# Side-chain swaps in a nanobody against the DAC domain of DisA

The target is the DAC domain of the DNA integrity scanning protein DisA from Beutenbergia cavernae: DPTGRAVLRAVAPGTELRDGLERILRGRTGALIVLGYDEVVEEMCSGGFVLDVAFSATRLRELAKMDGAIVLDRGATRVLRAAVQLLPDAAIETGESGTRHRTAERAAKQTGFPVISVSQSMRIVAIYSDGRRWVLEDS

The starting binder is a nanobody: EVQLVESGGGLVQPGGSLTLSCAASGFTISTYAMAWYRQAPGKKRELVAGIDDVGNTAYMDSVKGRFTISRDNAKNSVYLQMNSLRAEDTAVYYCATNYTSDILLLLLPDAIDLWGQGTLVTVSS

Folding the sequences together gives this model.
């Protein structure tokens, strides 16, 4: 699966994205992160901020302190949106019970981009892509 | 005396334009990220626009395309050009900085170290 391999590479140990996700989890905040930006993603976003700045693990951790979602480019090199409310189509089927996880799954299905959900209460990182779900393992 | 002083607020009709100015004194802004925040009655203070020391910008979604933040380091000043004003833009506008070069820390009001006294913008017919 080329899309699954690309997602796993983006969150591999040693990447800035993986480091940022681990920082968020240890900081006991949640997060909702979209890895891609196009017209579909733009139309799904409400409110928040528009920017275009270099991505880093530290920046991801700080941005996750705000409510809402963070939108990165496909390669996780730029931060493009922050503190946005993601409004995916509520008719899209999801097997998740938590609001953040449900939103992430729906957004991934609707946009075709990977979406990452960090749950402080469950202490997990879930990645939704191509109708599949991965849970990031702690090494 | 370290301070930020805003000016340029006033009453303007919907669809109109206004330019806000922020003059810094007691320190030099050239290496710092600078921001405009606003606060409408009964609302929390929210970031409108930010600009870092090298010109990267961030904007509140609702103002993107209508507002432009800029800086003039020689005049030690920051500006907010506001076009296509709407009633929802009515607020007191504040100039702010966190004394860092990091534009993303401007998004966090608790990270702001210096606030101006504010200038009132009223958009009303």
């Amino acid at each position: 699966d080329p899309t699954g391999r690309a997602v796993l590479r983006a969150v591999a140990p040693g990447t800035e994205l993986r480091d940022g996700l681990e920082r968020i989890l240890r900081g006991r905040t949640g997060a909702l992160i979209v890895l891609g930006y196009d017209e579909v993603v733009e139309e799904m976003c409400s409110g928040g901020f528009v920017l275009d700045v270099a991505f880093s693990a530290t920046r991801l951790r700080e941005l996750a302190k705000m409510d809402g979602a963070i939108v990165l480019d496909r390669g996780a090199t730029r931060v493009l949106r922050a503190a946005v409310q993601l409004l995916p189509d509520a008719a899209i089927e999801t097997g998740e019970s938590g609001t953040r996880h449900r939103t992430a799954e729906r957004a991934a299905k609707q946009t075709g981009f990977p979406v990452i959900s960090v749950s402080q209460s469950m202490r997990i990182v879930a990645i939704y892509s191509d109708g599949r779900r991965w849970v990031l393992e702690d090494s | 005396e370290v301070q930020l002083v805003e000016s340029g607020g006033g009453l303007v009709q919907p669809g109109g334009s206004l330019t806000l100015s922020c003059a810094a004194s007691g320190f030099t802004i050239s290496t710092y990220a600078m921001a405009w925040y606003r606060q409408a009655p009964g609302k929390k203070r929210e970031l409108v626009a930010g600009i870092d020391d090298v010109g990267n910008t961030a904007y509140m979604d609702s103002v993107k395309g209508r507002f432009t933040i800029s800086r003039d380091n020689a005049k030690n000043s920051v500006y907010l050009q506001m076009n296509s004003l709407r009633a929802e833009d009515t607020a007191v506008y504040y100039c702010a900085t966190n004394y860092t070069s990091d534009i993303l820390l401007l998004l966090l009001p608790d990270a702001i170290d210096l606030w101006g006294q504010g200038t009132l913008v009223t958009v009303s017919s």

Residues are numbered sequentially along each chain, without an antibody numbering scheme. Target residues are always identified as such, and all others belong to the nanobody.

The site has two parts. A target loop running from Gly47 to Val53, along with the target's Arg81 on a strand, meets mainly the nanobody's CDR2 and framework. Beside it, CDR3 reaches a helix bearing the target's Arg59, Glu62 and Leu63, followed by its Met66.

All structures and outcomes here are predictions from a structural model, plausible but not verified by measurement. Each mutant is built on and compared with the reference, meaning the best design so far, which is initially the starting nanobody.

1. With methionine in place of Ala58, the nanobody is predicted to bind worse. This CDR2 alanine only grazes the target's Val50 and Leu51, and the mutant has no reliable modelled position on the target. A long side chain may not fit so close to the loop. The reference is unchanged.

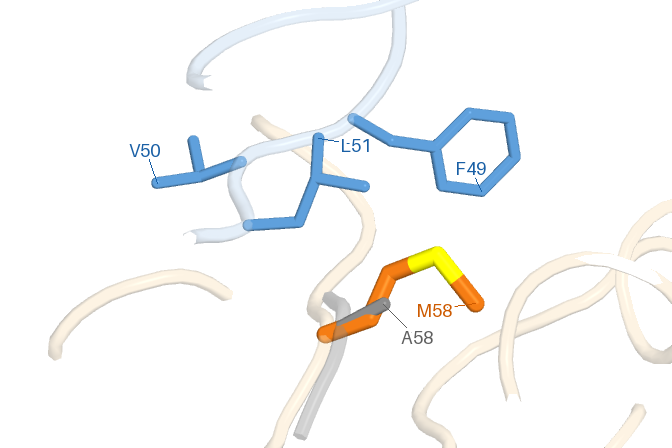
Methionine (orange) in place of Ala58 (gray), with the target's Phe49, Val50 and Leu51 in blue. Here and below, any dashes link polar atoms that lie close in one sampled model; the text counts only contacts that most of the models share.

2. Serine in place of Thr57 and tyrosine in place of Ala58 give a much poorer predicted binder, which is dropped. Both original CDR2 residues rest lightly against the target loop around Val50 and Leu51, whereas the mutant cannot be placed with confidence. Crowding by the tyrosine ring is plausible, but the loss of threonine's methyl group could also matter.

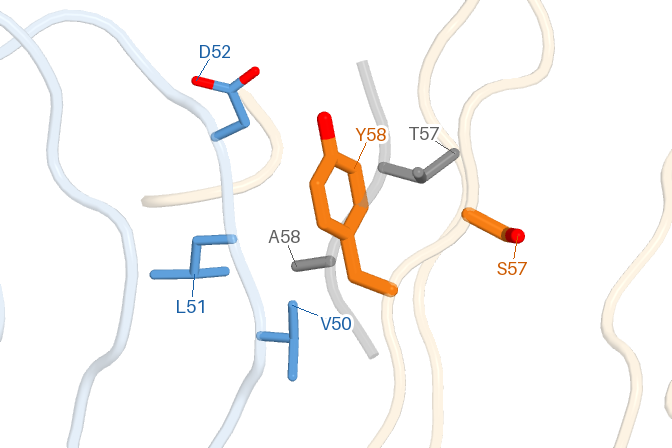
Tyrosine in place of Ala58 and serine in place of Thr57, beside the target's Val50, Leu51 and Asp52.

3. Alanine in place of Tyr59 is predicted to diminish binding, so tyrosine stays. This CDR2 position hydrogen-bonds to the target's Val50, backbone to backbone, and alanine preserves the bond. Asp61 even gains contact with the target's Val50, and Leu105 with its Glu62. The contacts therefore do not explain the decline; perhaps the ring steadies the nanobody's own structure.

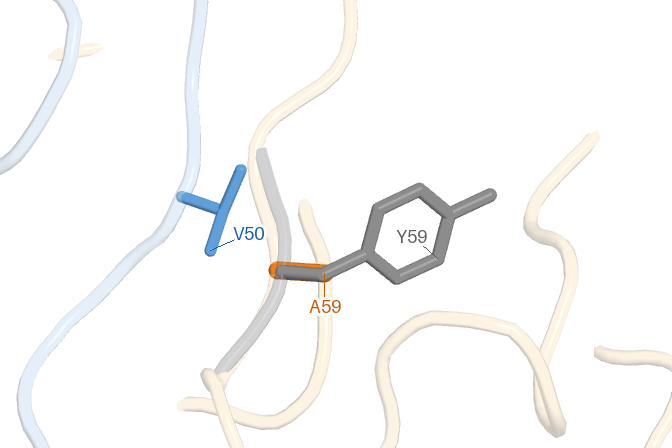
Alanine in place of Tyr59, with the target's Val50.

4. Methionine in place of Leu107 leaves predicted affinity about the same. Either side chain at this CDR3 position lies against the target's Phe49 and Met66, suggesting that this greasy patch accepts similarly sized hydrophobic groups. Elsewhere, Leu105 and Leu108 gain packing against the target's Glu62 and Lys65, respectively, while Asp61 comes near the like-charged target Glu42. These changes may offset one another, and the reference keeps leucine.

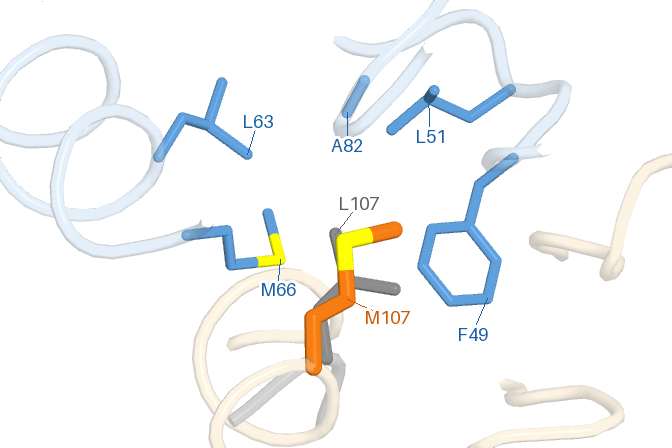
Methionine in place of Leu107, among the target's Phe49, Leu51, Leu63, Met66 and Ala82.

5. This mutant has tyrosine in place of Asn56, phenylalanine in place of Ala58 and glutamate in place of Asp102, and the modelled interface deteriorates sharply. In the reference, the two CDR2 residues skim the target loop, while Asp102 in CDR3 forms a salt bridge with the target's Arg59. No dependable complex emerges for the mutant, which is discarded. Glutamate conserves the charge, making the added rings tempting suspects, though no swap is isolated.

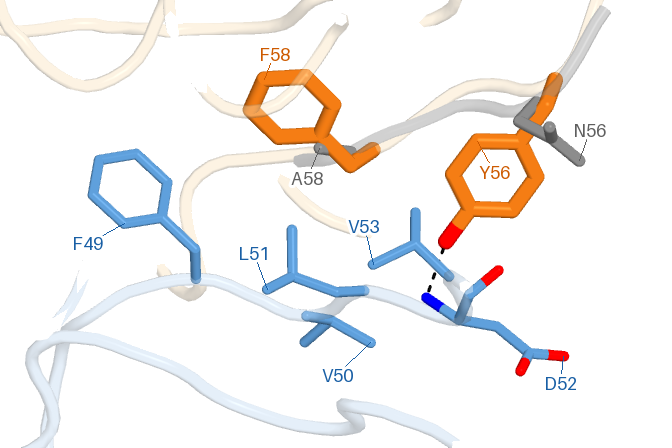
Tyrosine in place of Asn56 and phenylalanine in place of Ala58, along the target's Phe49 to Val53.

6. With arginine in place of Asn56 and asparagine in place of Leu105, predicted affinity is far lower. Asn56 in CDR2 originally brushes the target's Asp52 and Val53, and Leu105 in CDR3 its Glu62. Arginine could in principle pair with that aspartate, but the mutant's placement is too uncertain to show such a bond or reveal which swap does harm. Neither is kept.

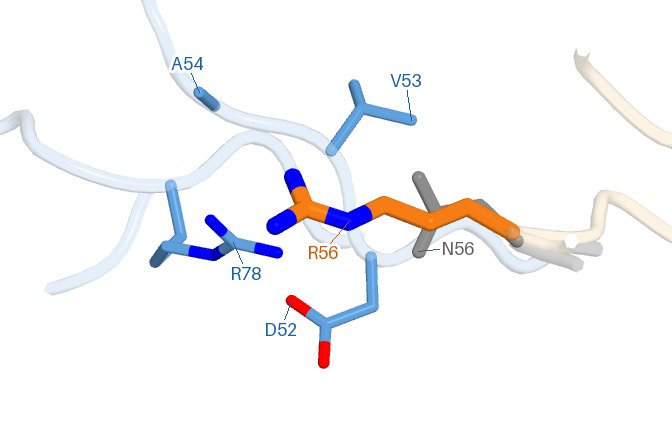
Arginine in place of Asn56, near the target's Asp52, Val53, Ala54 and Arg78.

7. Alanine in place of Thr57 makes a poorer predicted binder. Threonine has only glancing contact with the target's Val50, Leu51 and Asp52, yet without it the model finds no convincing arrangement of the pair. Its branched side chain favors an extended backbone and may help shape CDR2. The reference retains it.

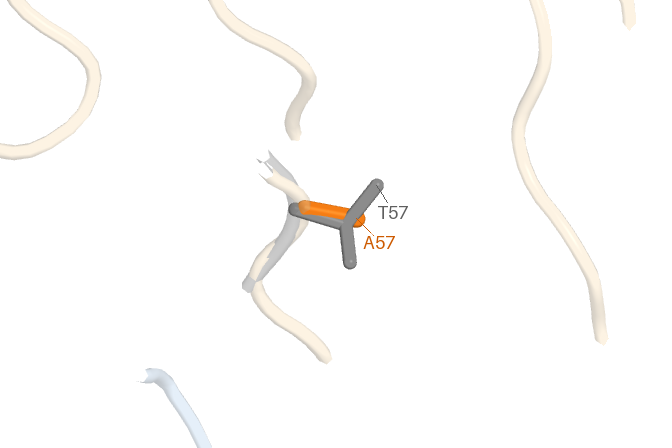
Alanine in place of Thr57, with no target residue near enough to be drawn.

8. Isoleucine in place of Thr57, together with valine in place of Leu107, is predicted to diminish binding greatly. The mutant's contacts cannot be read reliably. Isoleucine preserves threonine's branching beside the target loop but lacks its hydroxyl, and valine may be too short to reach the target's Phe49 and Met66 as leucine does. The starting design remains the reference.

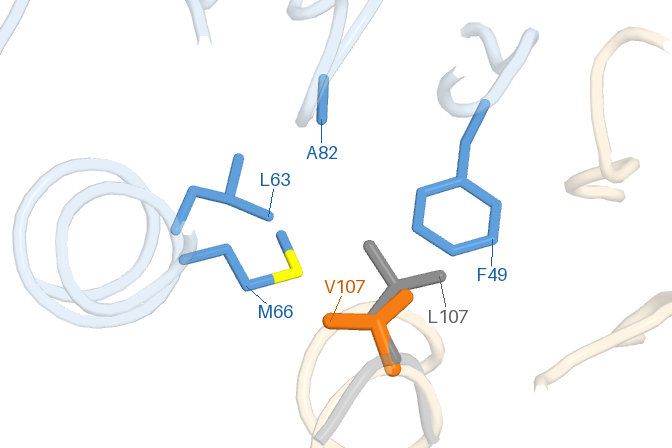
Valine in place of Leu107, with the target's Phe49, Leu63, Met66 and Ala82.

9. With phenylalanine in place of Tyr99, glycine in place of Thr100 and phenylalanine in place of Leu108, the modelled interface improves greatly. Of these CDR3 positions, 99 and 100 make no consistent contact before or after, while 108 continues to press against the target's Met66. Aromatic rings pair well with methionine, and glycine might let CDR3 settle differently, but the contributions cannot be separated here. All three swaps enter the reference.

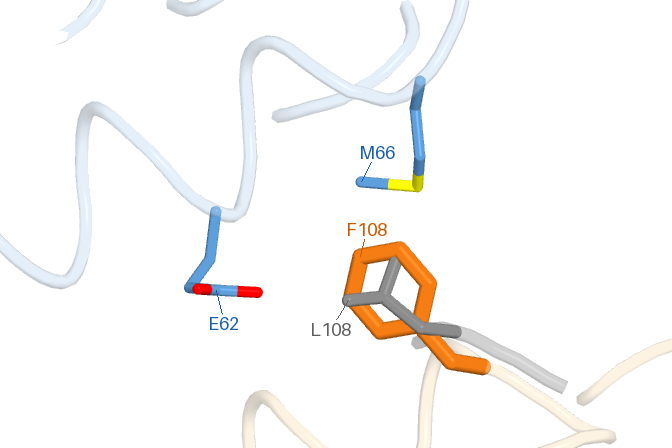
Phenylalanine in place of Leu108, beside the target's Glu62 and Met66.

10. A mutant with phenylalanine in place of Ile103 and valine in place of Phe108 is predicted to bind much worse, and is dropped. In CDR3, Phe103 turns a light touch on the target's Val53 into packing; Asn56 also gains that contact, but Leu104 loses it. Val108 gives up the target's Met66 and merely grazes its Glu62, which Leu105 now lies against. The added contacts apparently fail to compensate for the lost ones.

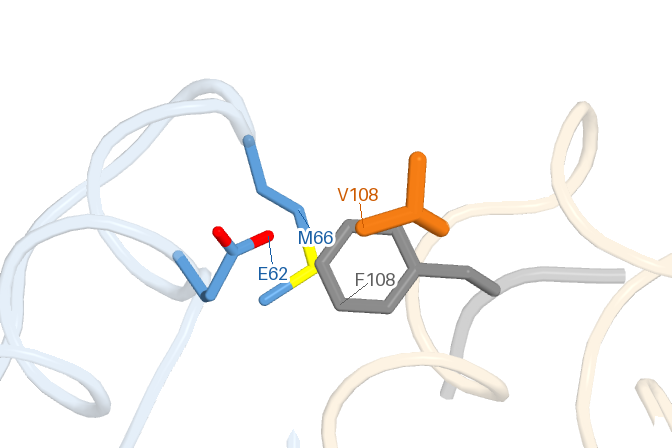
Valine in place of Phe108, beside the target's Glu62 and Met66.

11. Glycine in place of Val54 and valine in place of Ile103 are predicted to boost binding slightly. Position 54 in CDR2 has no lasting target contact in either form, and position 103 still just brushes the target's Val53. However, Asn56 now nestles against that valine, so the smaller side chains may help indirectly by letting the loops adjust. Both swaps are carried forward.

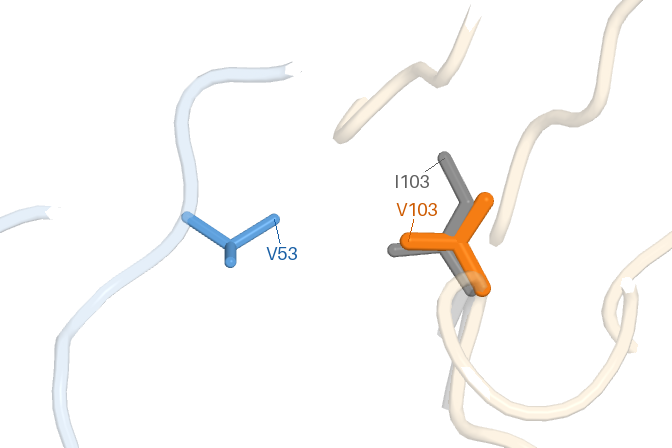
Valine in place of Ile103, near the target's Val53.

12. Serine in place of Asp53, alanine in place of Thr57 and proline in place of Val103 leave predicted affinity much lower. In the reference, Asp53 of CDR2 has no stable target contact, and the other two meet the target loop only lightly. The mutant yields no trustworthy complex and is set aside. The alanine swap is unfavorable alone in mutant 7, and proline may additionally constrain the CDR3 backbone.

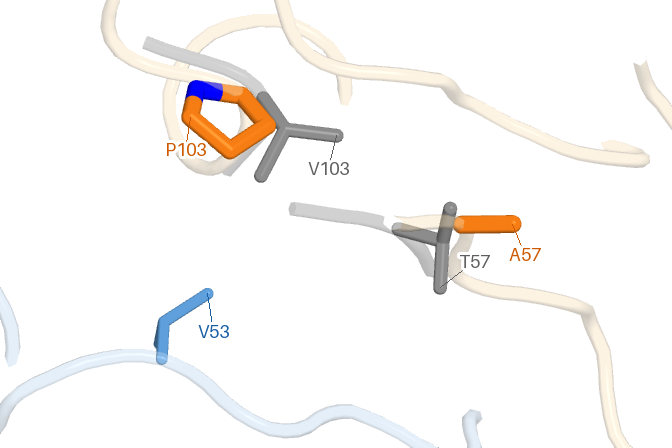
Alanine in place of Thr57 and proline in place of Val103, with the target's Val53.

13. Methionine in place of Ala58, now on the updated reference, again gives a poorer predicted binder. Here alanine already fits against the target's Leu51. Methionine keeps that contact without adding a partner, while Asn56 loses its packing with the target's Val53. Extra bulk may nudge this stretch of CDR2 away, and alanine stays.

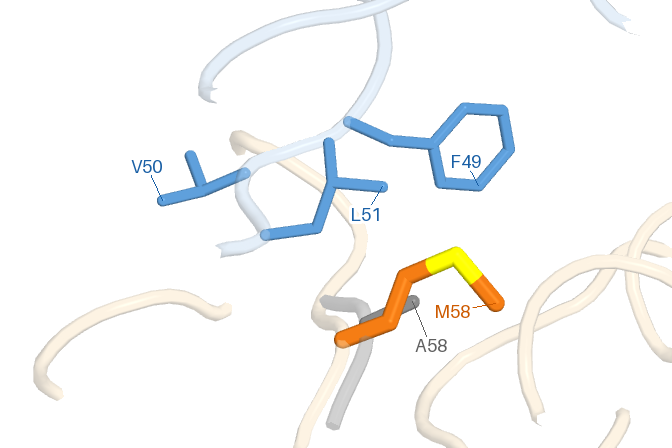
Methionine in place of Ala58, alongside the target's Phe49, Val50 and Leu51.

14. With tyrosine in place of Leu104, the modelled interface deteriorates severely. This CDR3 leucine spans both parts of the site, touching the target's Leu51 and Val53 in the loop and its Arg59 and Leu63 in the helix. Tyrosine keeps the helix contacts and adds the target's Glu62 but loses the loop, and Asn56 also slips off the target's Val53. The longer, polar-tipped ring seems ill suited to this space, so leucine is retained.

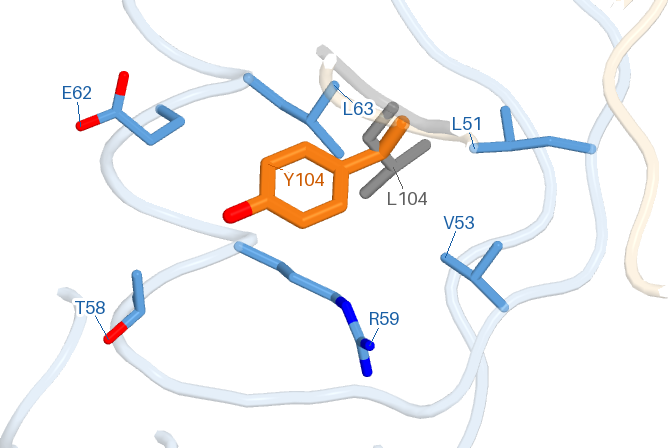
Tyrosine in place of Leu104, among the target's Leu51, Val53, Arg59, Glu62 and Leu63.

15. Proline in place of Val103 and leucine in place of Phe108 produce a far poorer predicted binder, leaving the reference as it is. The original residues graze the target's Val53 and lean on its Met66, respectively, but how the mutant sits is uncertain. A stiffened CDR3, the loss of the ring, or both could be responsible.

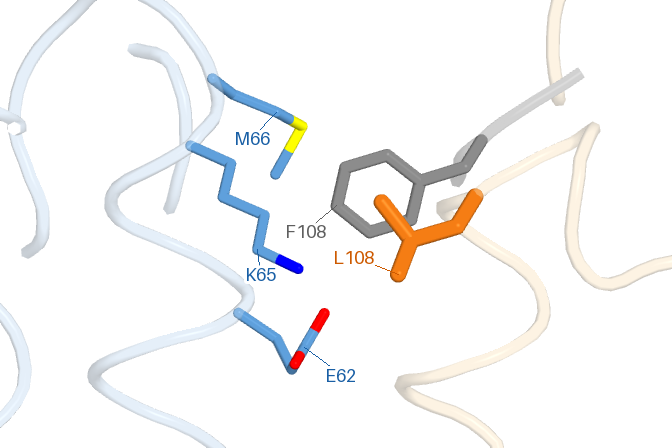
Leucine in place of Phe108, with the target's Glu62, Lys65 and Met66.

16. With isoleucine in place of Thr57, leucine in place of Tyr59 and aspartate in place of Leu104, predicted affinity is lower. The two CDR2 positions keep their contacts. Asp104 forms a salt bridge with the target's Arg59 but abandons its Leu51, Val53 and Leu63. Framework Lys64 trades the target's Val50 for a salt bridge with its Glu42, Phe108 gains helix contacts, and Asn56 loses its packing. The new charge pairs seem insufficient to replace the hydrophobic fit, and no swap is kept.

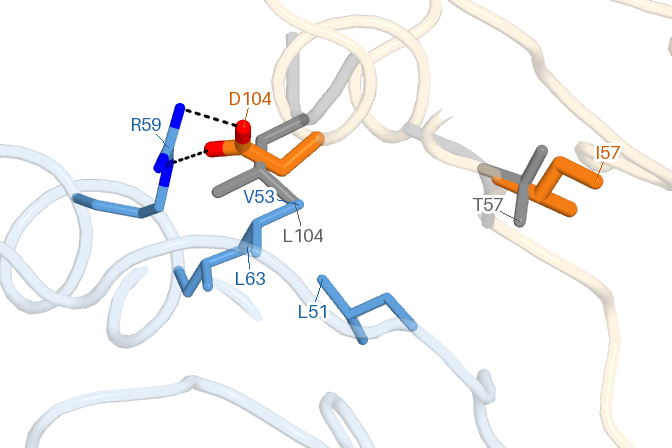
Aspartate in place of Leu104 and isoleucine in place of Thr57, with the target's Leu51, Val53, Arg59 and Leu63.

17. Leucine in place of Tyr59 and tryptophan in place of Leu104 are predicted to diminish binding sharply. The backbone bond to the target's Val50 survives, but Trp104 rests only on the target's Arg59 and Glu62, and Asn56 loses its packing. Phe108 gains the target's Leu63, while Lys64 pairs with its Glu42 but nears its like-charged Arg81. The pattern at 104 resembles mutant 14, suggesting that large rings fit poorly, although the swap at 59 may contribute. The reference stands.

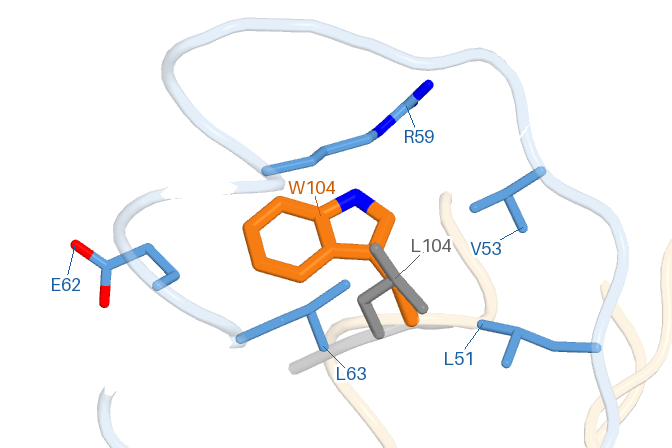
Tryptophan in place of Leu104, among the target's Leu51, Val53, Arg59, Glu62 and Leu63.

18. With lysine in place of Leu105, the nanobody is predicted to bind better. Leucine at this CDR3 position hardly reaches the target's Glu62, whereas lysine lies along it and forms a salt bridge. A flexible, positively charged side chain plausibly suits this acidic spot, and no other contact is lost. This mutant becomes the reference.

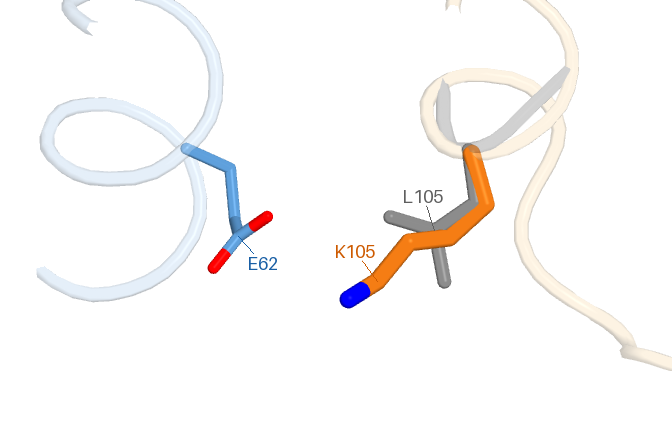
Lysine in place of Leu105, beside the target's Glu62.

19. Alanine in place of Thr57, arginine in place of Lys105 and leucine in place of Phe108 make a much poorer predicted binder, which is not kept. Ala57 still skims the target loop, and Leu108 still meets the target's Met66. Arg105 preserves the salt bridge to the target's Glu62 but not the packing. Asp102 gains packing with the target's Arg59, while Asn56 parts from its Val53. Several losses of fit may add up, so arginine cannot be singled out.

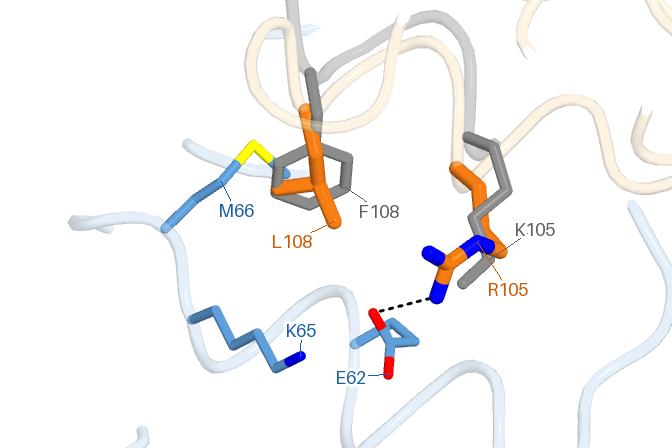
Leucine in place of Phe108 and arginine in place of Lys105, with the target's Glu62, Lys65 and Met66.

The best design overall is mutant 18: EVQLVESGGGLVQPGGSLTLSCAASGFTISTYAMAWYRQAPGKKRELVAGIDDGGNTAYMDSVKGRFTISRDNAKNSVYLQMNSLRAEDTAVYYCATNFGSDVLKLLFPDAIDLWGQGTLVTVSS

It differs from the start by Gly54, Phe99, Gly100, Val103, Lys105 and Phe108. Its predicted affinity is far higher, and its interface is modelled with confidence.

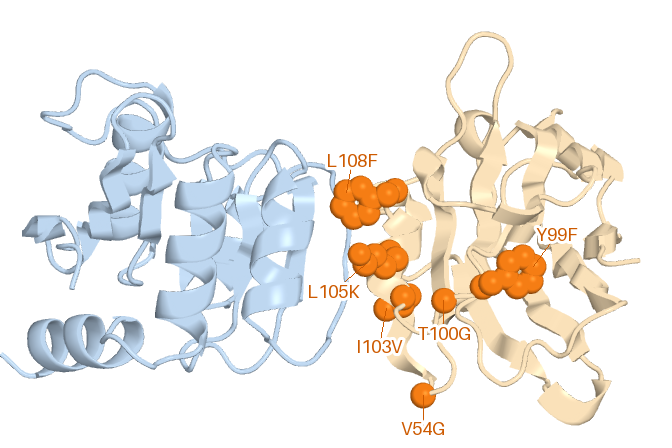
The whole final complex, with the target pale blue, the nanobody pale orange and the side chains that differ from the start as orange spheres.

Along the target loop, the predictions favor a close fit with little added bulk. Tyr59 and Asp61 make backbone hydrogen bonds to the target's Val50 and Gly48, and Asp61 also pairs with its Arg81. Framework Leu47 and Met60 cover the target's Phe49, while Lys64 and Asn56 rest on its Val50 and Val53. Position 58 does best as a small alanine, but Thr57 and Tyr59 both fare worse when trimmed to one.

In CDR3, the predictions favor hydrophobic packing flanked by complementary charges. Leu104 links the target's loop and helix, and leucine or methionine at 107 covers its Phe49 and Met66. Acidic Asp102 faces the target's Arg59, and basic Lys105 its Glu62. Phenylalanine at 108, against the target's Met66, is favored together with Phe99 and Gly100, though its own share is never isolated. The model argues against bulk at 58, large rings at 104 and, less certainly because other swaps accompany them, aspartate at 104, proline at 103 and smaller side chains at 107 or 108.